Biochemist: A lone tryptophan marks this site, in a loop beside a helical surface. The target is a DUF3168 domain-containing protein from Thermaceae: MASLQAAALRQFYAALETYPPLVALTGHVPGATSLGAGARIIGDSVRLRPHPIPGVVLGLGNRNQGGKATTHEALRDWEISLLVWAEDVFQAAEIAEAVEDFCSLARWETGPVRQAQWVSSQQMELSQDQEYISVLITVRLRIA

The starting binder is an antibody Fv: VH: QITLKESGPTLVKPTQTLTLTCTVSGFSLSDYIVHWIRQPPGKALEWLGVIYTERFKLYNAAFMSRLTITKDNSKNQVVLTMNNMDPVDTATYYCARMVLTMRALDYWGQGTLVTVSS VL: DIQMTQSPSSLSASVGDRVTITCKASQDIRSWLAWYQQKPGKAPKLLIYDASNRYTGVPDRFSGSGYGTDFTFTISSLQPEDIATYFCQQNSVFPSTFGQGTKLEIK

This is the structural model for those sequences.
Amino acid sequence: MASLQAAALRQFYAALETYPPLVALTGHVPGATSLGAGARIIGDSVRLRPHPIPGVVLGLGNRNQGGKATTHEALRDWEISLLVWAEDVFQAAEIAEAVEDFCSLARWETGPVRQAQWVSSQQMELSQDQEYISVLITVRLRIA
Amino acid sequence: QITLKESGPTLVKPTQTLTLTCTVSGFSLSDYIVHWIRQPPGKALEWLGVIYTERFKLYNAAFMSRLTITKDNSKNQVVLTMNNMDPVDTATYYCARMVLTMRALDYWGQGTLVTVSS
Amino acid sequence: DIQMTQSPSSLSASVGDRVTITCKASQDIRSWLAWYQQKPGKAPKLLIYDASNRYTGVPDRFSGSGYGTDFTFTISSLQPEDIATYFCQQNSVFPSTFGQGTKLEIK
Repeated sequence: MASLQAAALRQFYAALETYPPLVALTGHVPGATSLGAGARIIGDSVRLRPHPIPGVVLGLGNRNQGGKATTHEALRDWEISLLVWAEDVFQAAEIAEAVEDFCSLARWETGPVRQAQWVSSQQMELSQDQEYISVLITVRLRIA
Repeated sequence: QITLKESGPTLVKPTQTLTLTCTVSGFSLSDYIVHWIRQPPGKALEWLGVIYTERFKLYNAAFMSRLTITKDNSKNQVVLTMNNMDPVDTATYYCARMVLTMRALDYWGQGTLVTVSS
Repeated sequence: DIQMTQSPSSLSASVGDRVTITCKASQDIRSWLAWYQQKPGKAPKLLIYDASNRYTGVPDRFSGSGYGTDFTFTISSLQPEDIATYFCQQNSVFPSTFGQGTKLEIK
């Protein structure tokens, strides 16, 4: 149901926003829910505002039926997006690499997330405002 | 079979450098995070540090001027180096693996007692 | 640094008793607390993570609860093999810190 996808996203967010390399690179205060409280890794904000720079924002992506069911479990693939904002290309690269490392290091022993696989990181077109670099990271969640 | 084993000297003189090696089996260091912890006799456990990647390590500020943690994924080893040992550093030293999503240490080595004395 | 204050420091109980141990954090750590069992001469074993989740293979007589600063670990029916020292650990803020332990003995 909708609660499975929400639970998976909450699980992924909770692990990501507490991952110390990413916390250090962004200045995120784990558990913070507003920019003033130190939120820089954002998973549940719907506010329109300047995004944190540096910062990472989770977004919904495409949901796909996963690979074939093997025995007794149907897995669903769900590509999600992480949008990185950074002051320059070097900071953006460091943050994107930390996300990639996180996916490799995270072991999903319990909960609805079974795997989080880094798929790609792509620098987005610069804004005419020239204030930041944006990188779109695609991560494939496998959930059950 | 998941195991971690600490090896190195069990007796060190004051001012010497301690080097301990944690050799792991049954899992890859590219997939799990290793911490170093010590327990002085009769006292609480003290966290020393953690290595996430060679590019990112965290050390307890109380020890950070004297600590280095490195890892070699191909050798399945995580190495703790602690300079300028003092008798107060006498403790059982453990390496332990963390499951990142649990924020908890699910497998520990058996520990090695390191005694610092003249 | 976050101080973890564990109580009691020692506890004596009979087989079948309900045993409760508490940890109090000096600041909010949300649910990021683990409980370990350590028998003499052995390394700690993980029992509970994320304040309330039993680790795989841990008997269901072990449970944990709490959020924020006050956490409770319970053994619902004490067994002879549960003689050990029990520790809490916060892993919310570095340096990670441990409670001083509770030594549990059987009467």

How should I read the results?

Structural biologist: Every structure and binding effect here is computed, not measured. Numbering runs sequentially along each chain, with no antibody scheme, and binder residues are labelled heavy or light. Each round starts from the current lead.

Biochemist: Light W32 rests against target T18 and P30. Is light W32T enhancing, neutral or detrimental?

Structural biologist: Neutral, by prediction. Threonine makes no lasting contact, and heavy R103 loses its hydrogen bond to the target A14 backbone. These contacts seem dispensable.

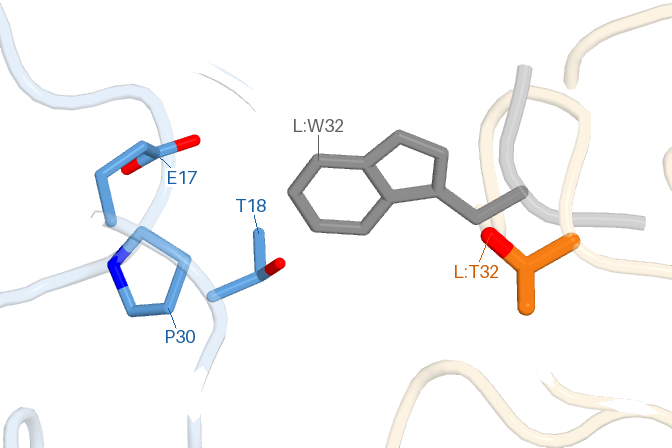
Light W32T near target E17, T18 and P30, with the old side chain gray, the new one orange and target residues blue. Dashes in these pictures mark polar contacts in a single prediction; the text goes by what most predictions agree on, which may be fewer bonds.

Biochemist: Heavy I33 grazes target L105. Sort heavy I33F: stronger binder, weaker binder or no change?

Structural biologist: A far weaker binder is predicted, with no reliable placement on the target. The ring may be too bulky here.

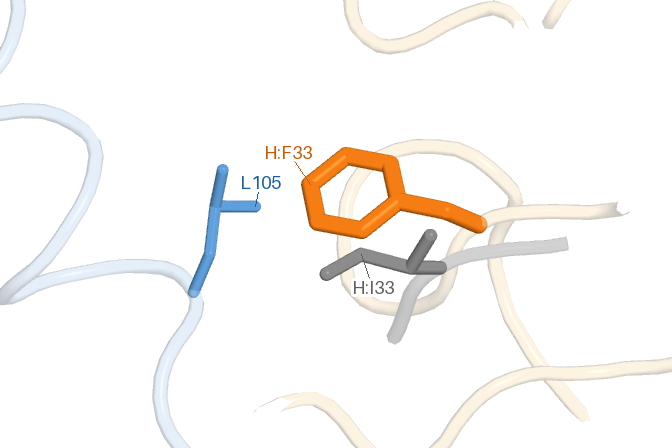
Heavy I33F beside target L105.

Biochemist: Heavy F56 lies against target P20, P21 and A24. Verdict on heavy F56L?

Structural biologist: Strongly detrimental in the model, and the binding mode becomes uncertain. Prolines stack well on aromatic faces, which leucine lacks, so hydrophobicity alone is probably insufficient.

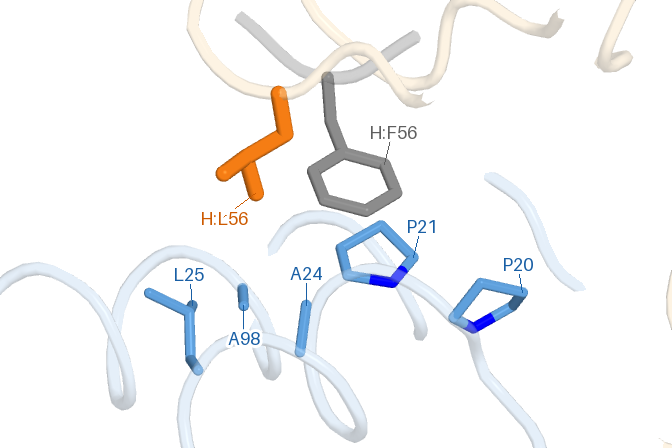
Heavy F56L with target P20, P21, A24, L25 and A98.

Biochemist: The next round pairs heavy F56L, at that proline patch, with heavy M102Y, where methionine touches target E109. How do you classify the pair?

Structural biologist: Predicted to be very detrimental, again without a dependable complex. Heavy F56L could explain that alone, so the tyrosine's effect is unknown.

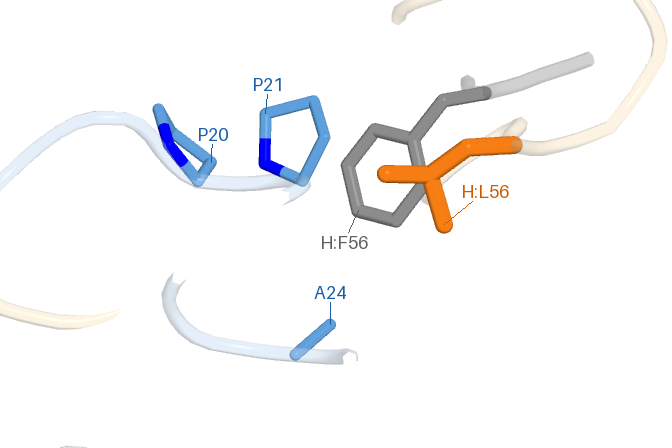
Heavy F56L, from the paired substitutions, with target P20, P21 and A24.

Biochemist: Heavy R103 hydrogen-bonds to the target A14 backbone. Which bin for heavy R103Y?

Structural biologist: Much weaker predicted binding, with no settled orientation. That bond disappears harmlessly with light W32T, so the ring's shape or the lost charge is a likelier cause.

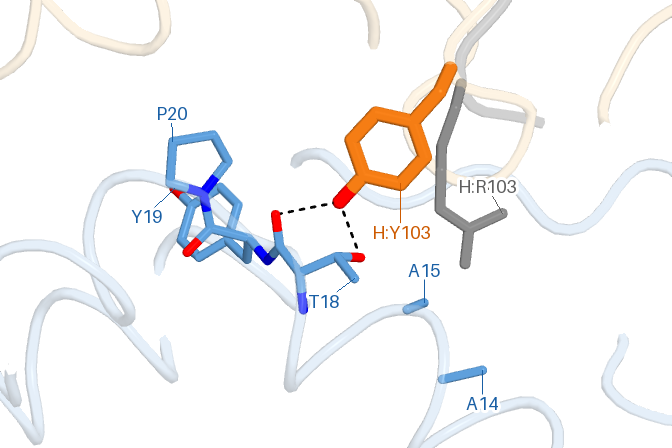
Heavy R103Y near target A14, A15, T18, Y19 and P20.

Biochemist: Light Y49, in the framework, hydrogen-bonds to target T110. Verdict on light Y49N?

Structural biologist: Neutral, as computed. Asparagine has no steady partner, and heavy M102 comes away from target E109. Neither contact appears essential.

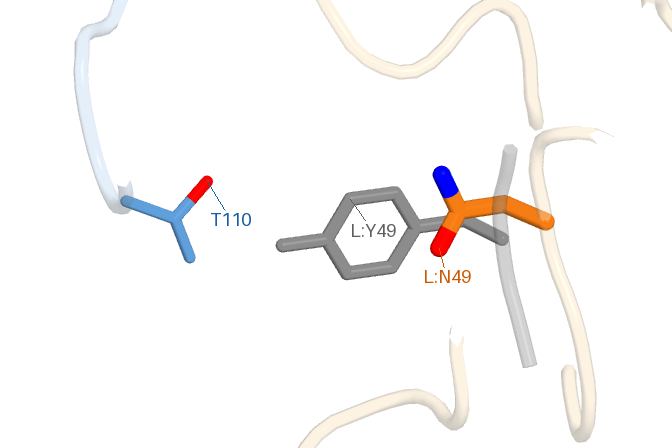
Light Y49N beside target T110.

Biochemist: Heavy T101, in CDR-H3, meets that tryptophan, target W108, and hydrogen-bonds to the target R107 backbone. How does heavy T101W affect affinity?

Structural biologist: It is predicted to be severely detrimental. No trustworthy arrangement emerges, perhaps because an indole cannot fit where threonine tucks against the loop.

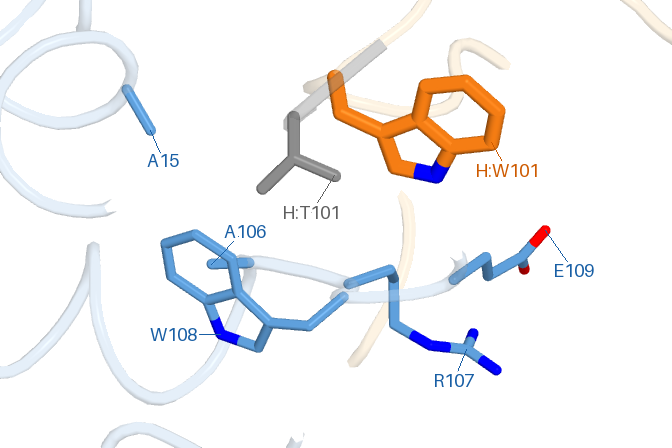
Heavy T101W with target A15 and A106 through E109.

Biochemist: And heavy T101I, replacing the same threonine: stronger, weaker or unchanged?

Structural biologist: No real change is expected. Isoleucine loses the hydrogen bond but still touches target W108. Being branched like threonine, it may fit well enough to compensate.

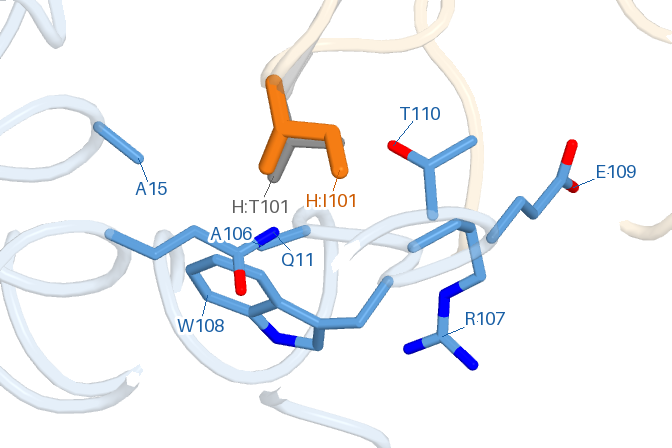
Heavy T101I with target Q11, A15 and A106 through T110.

Biochemist: Heavy R55 forms salt bridges with target E97 and D101. Verdict on heavy R55Y?

Structural biologist: Highly detrimental in the prediction, leaving the docking unresolved. This acidic patch probably favors a positive charge, which tyrosine cannot supply.

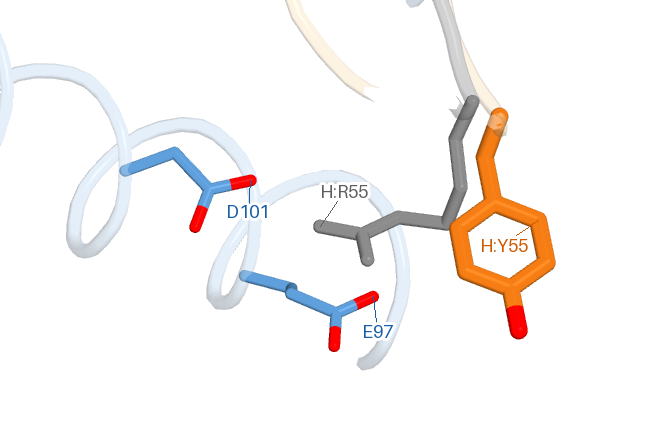
Heavy R55Y near target E97 and D101.

Biochemist: Back to light W32, on target T18 and P30. How do you classify light W32Q?

Structural biologist: Neutral in the model, so the starting design remains the current lead. Glutamine just brushes target T18. Heavy R103 loses its bond to target A14, while heavy T101 gains contact with target A106. Both replacements suggest the indole is optional.

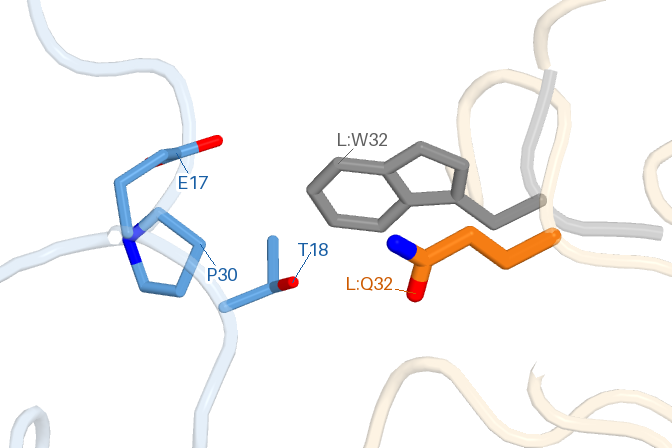
Light W32Q near target E17, T18 and P30.

Biochemist: Heavy F56Y adds a hydroxyl to the ring covering target P20, P21 and A24. Which bin?

Structural biologist: A stronger predicted binder, and it becomes the current lead. Tyrosine covers the same residues. Heavy T101 picks up target A106 as heavy L100 releases it, heavy S30 loses its hydrogen bond to target S104, and heavy R55 stops packing against target E97. The ring probably preserves the fit, but these contacts don't explain the gain.

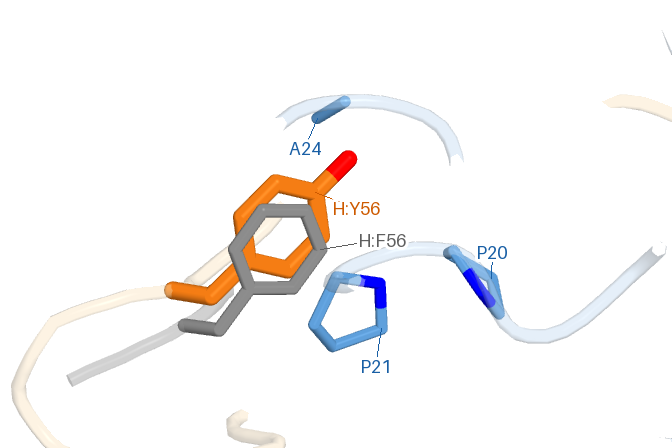
Heavy F56Y with target P20, P21 and A24.

Biochemist: Heavy T101 now touches target A106 and W108 and still bonds to the R107 backbone. Verdict on heavy T101I in this setting?

Structural biologist: Detrimental, the prediction says. Isoleucine lies against target R107 and W108 without the hydrogen bond, and heavy M102 leaves target E109. Heavy S30, Y32 and R55 regain contacts, apparently to little avail. The threonine hydroxyl seems to matter more in this background.

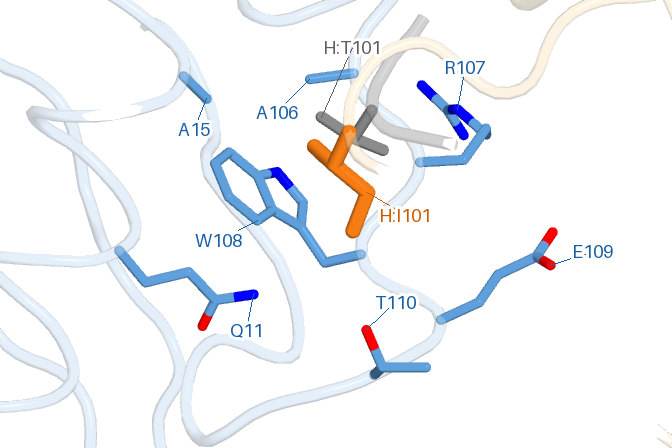
Heavy T101I amid target Q11, A15 and A106 through T110.

Biochemist: Heavy D31 leans on target R107 and forms a salt bridge with it. Is heavy D31N enhancing, neutral or detrimental?

Structural biologist: Enhancing, as modelled, and it is carried forward. Asparagine stays against target R107, hydrogen-bonds to it, and also bonds to the target S104 backbone. An amide can donate hydrogen bonds as well as accept them, which may outweigh the lost charge pair.

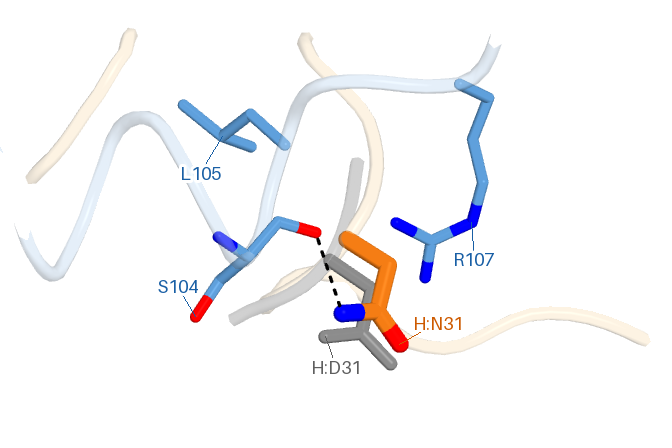
Heavy D31N with target S104, L105 and R107.

Biochemist: Heavy Y56 spans target P20, P21 and A24. Where do you sort heavy Y56N?

Structural biologist: With the far weaker binders, by prediction. Asparagine reaches only target P21, and heavy T101 loses packing against target A106 and R107. New contacts from heavy Y52, heavy R55 and light W32 don't compensate. As with leucine, the missing aromatic face is the likely cause.

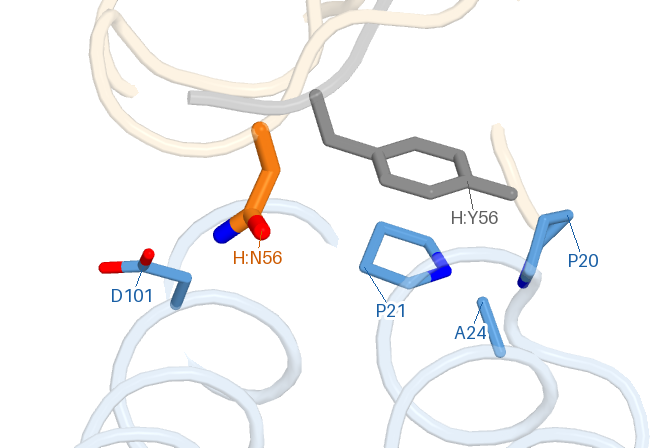
Heavy Y56N near target P20, P21, A24 and D101.

Biochemist: In the current lead, heavy R55 only skims target E94 and E97. Verdict on heavy R55A?

Structural biologist: Predicted to be strongly detrimental. Alanine holds no contact, and heavy T101 again loses packing against target A106 and R107. Arginine's faint contacts hardly explain so large a drop, but longer-range attraction to the acidic patch would fit both this and the tyrosine result.

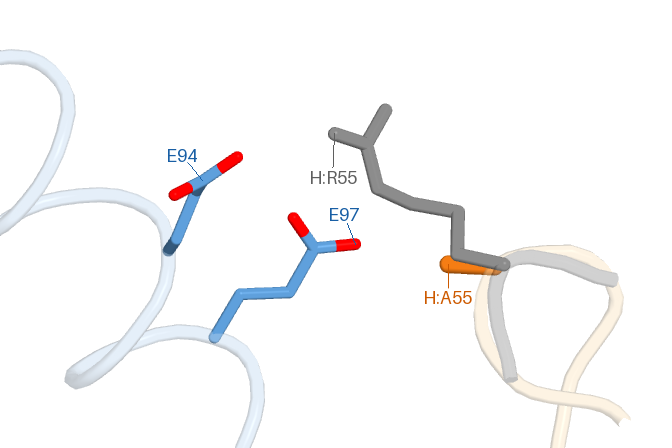
Heavy R55A near target E94 and E97.

Biochemist: Heavy V99I comes with light P95T. The valine grazes target R107, and the proline has no steady target contact. How do you classify them together?

Structural biologist: Enhancing in the model, and both join the current lead. Heavy I99 meets target E109, while heavy T101 loses packing against target R107. Light T95 stays off the target, but nearby light V93 now settles on target T18, P20 and V23. Removing proline may let CDR-L3 shift, though this round cannot separate the substitutions.

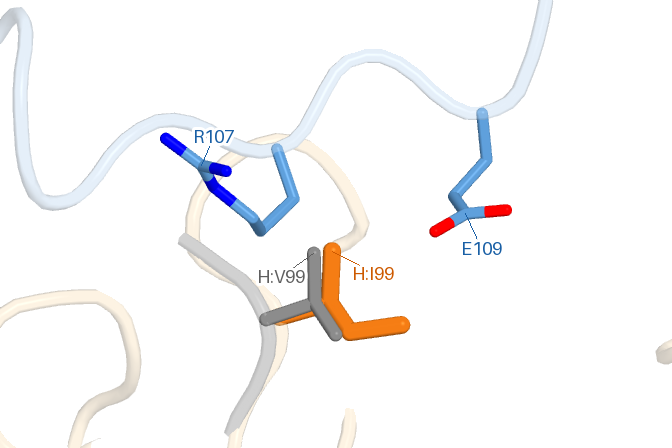
Heavy V99I with target R107 and E109.

Biochemist: Heavy I99V reverts the isoleucine on target E109 while keeping light T95. Stronger, weaker or no change?

Structural biologist: Essentially no predicted change, so the current lead keeps isoleucine. Valine rests on target R107. Packing is lost between heavy N31 and target R107, heavy M102 and target E109, and light V93 and target V23. Since reverting costs little, light P95T probably supplies most of the pair's benefit.

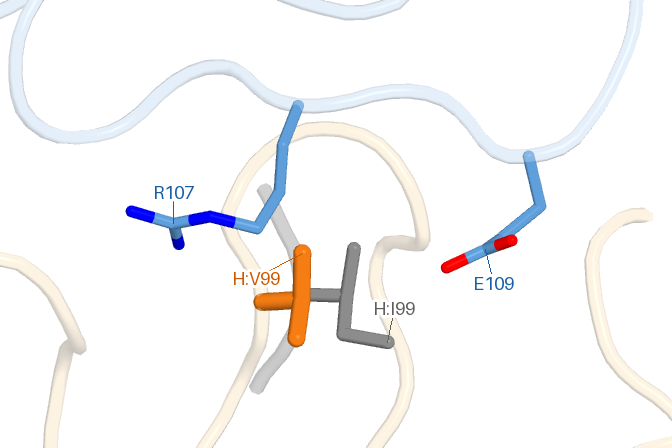
Heavy I99V with target R107 and E109.

Biochemist: Which design comes out best overall?

Structural biologist: The one carrying heavy D31N, F56Y and V99I with light P95T. It is predicted to be far better than the start, with a confidently modelled interface: VH: QITLKESGPTLVKPTQTLTLTCTVSGFSLSNYIVHWIRQPPGKALEWLGVIYTERYKLYNAAFMSRLTITKDNSKNQVVLTMNNMDPVDTATYYCARMILTMRALDYWGQGTLVTVSS VL: DIQMTQSPSSLSASVGDRVTITCKASQDIRSWLAWYQQKPGKAPKLLIYDASNRYTGVPDRFSGSGYGTDFTFTISSLQPEDIATYFCQQNSVFTSTFGQGTKLEIK

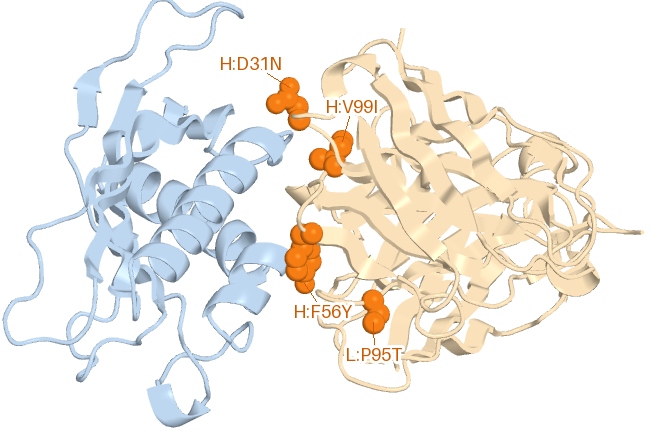
The whole final complex, with the target pale blue, the binder pale orange and side chains that differ from the start as orange spheres.

Biochemist: So what does this target want from a binder?

Structural biologist: The predictions favor an aromatic ring at heavy 56, preferably tyrosine, over target P20, P21 and A24, and arginine at heavy 55 facing the acidic patch around target E97. Along target S104 to W108, they favor small hydrogen-bonding side chains that reach the backbone: asparagine at heavy 31 and threonine at heavy 101. Heavy L100 sits among target Y19, F102, L105 and A106, though no substitution tests it. Light V93 and F94 cover the surface around target P20 and V23, probably helped by threonine at light 95.

Light 32 and 49 tolerate smaller polar residues, and heavy 99 accepts valine or isoleucine. The predictions argue against losing the ring at heavy 56 or the charge at heavy 55, and against bulky aromatics at heavy 33, 101 and 103.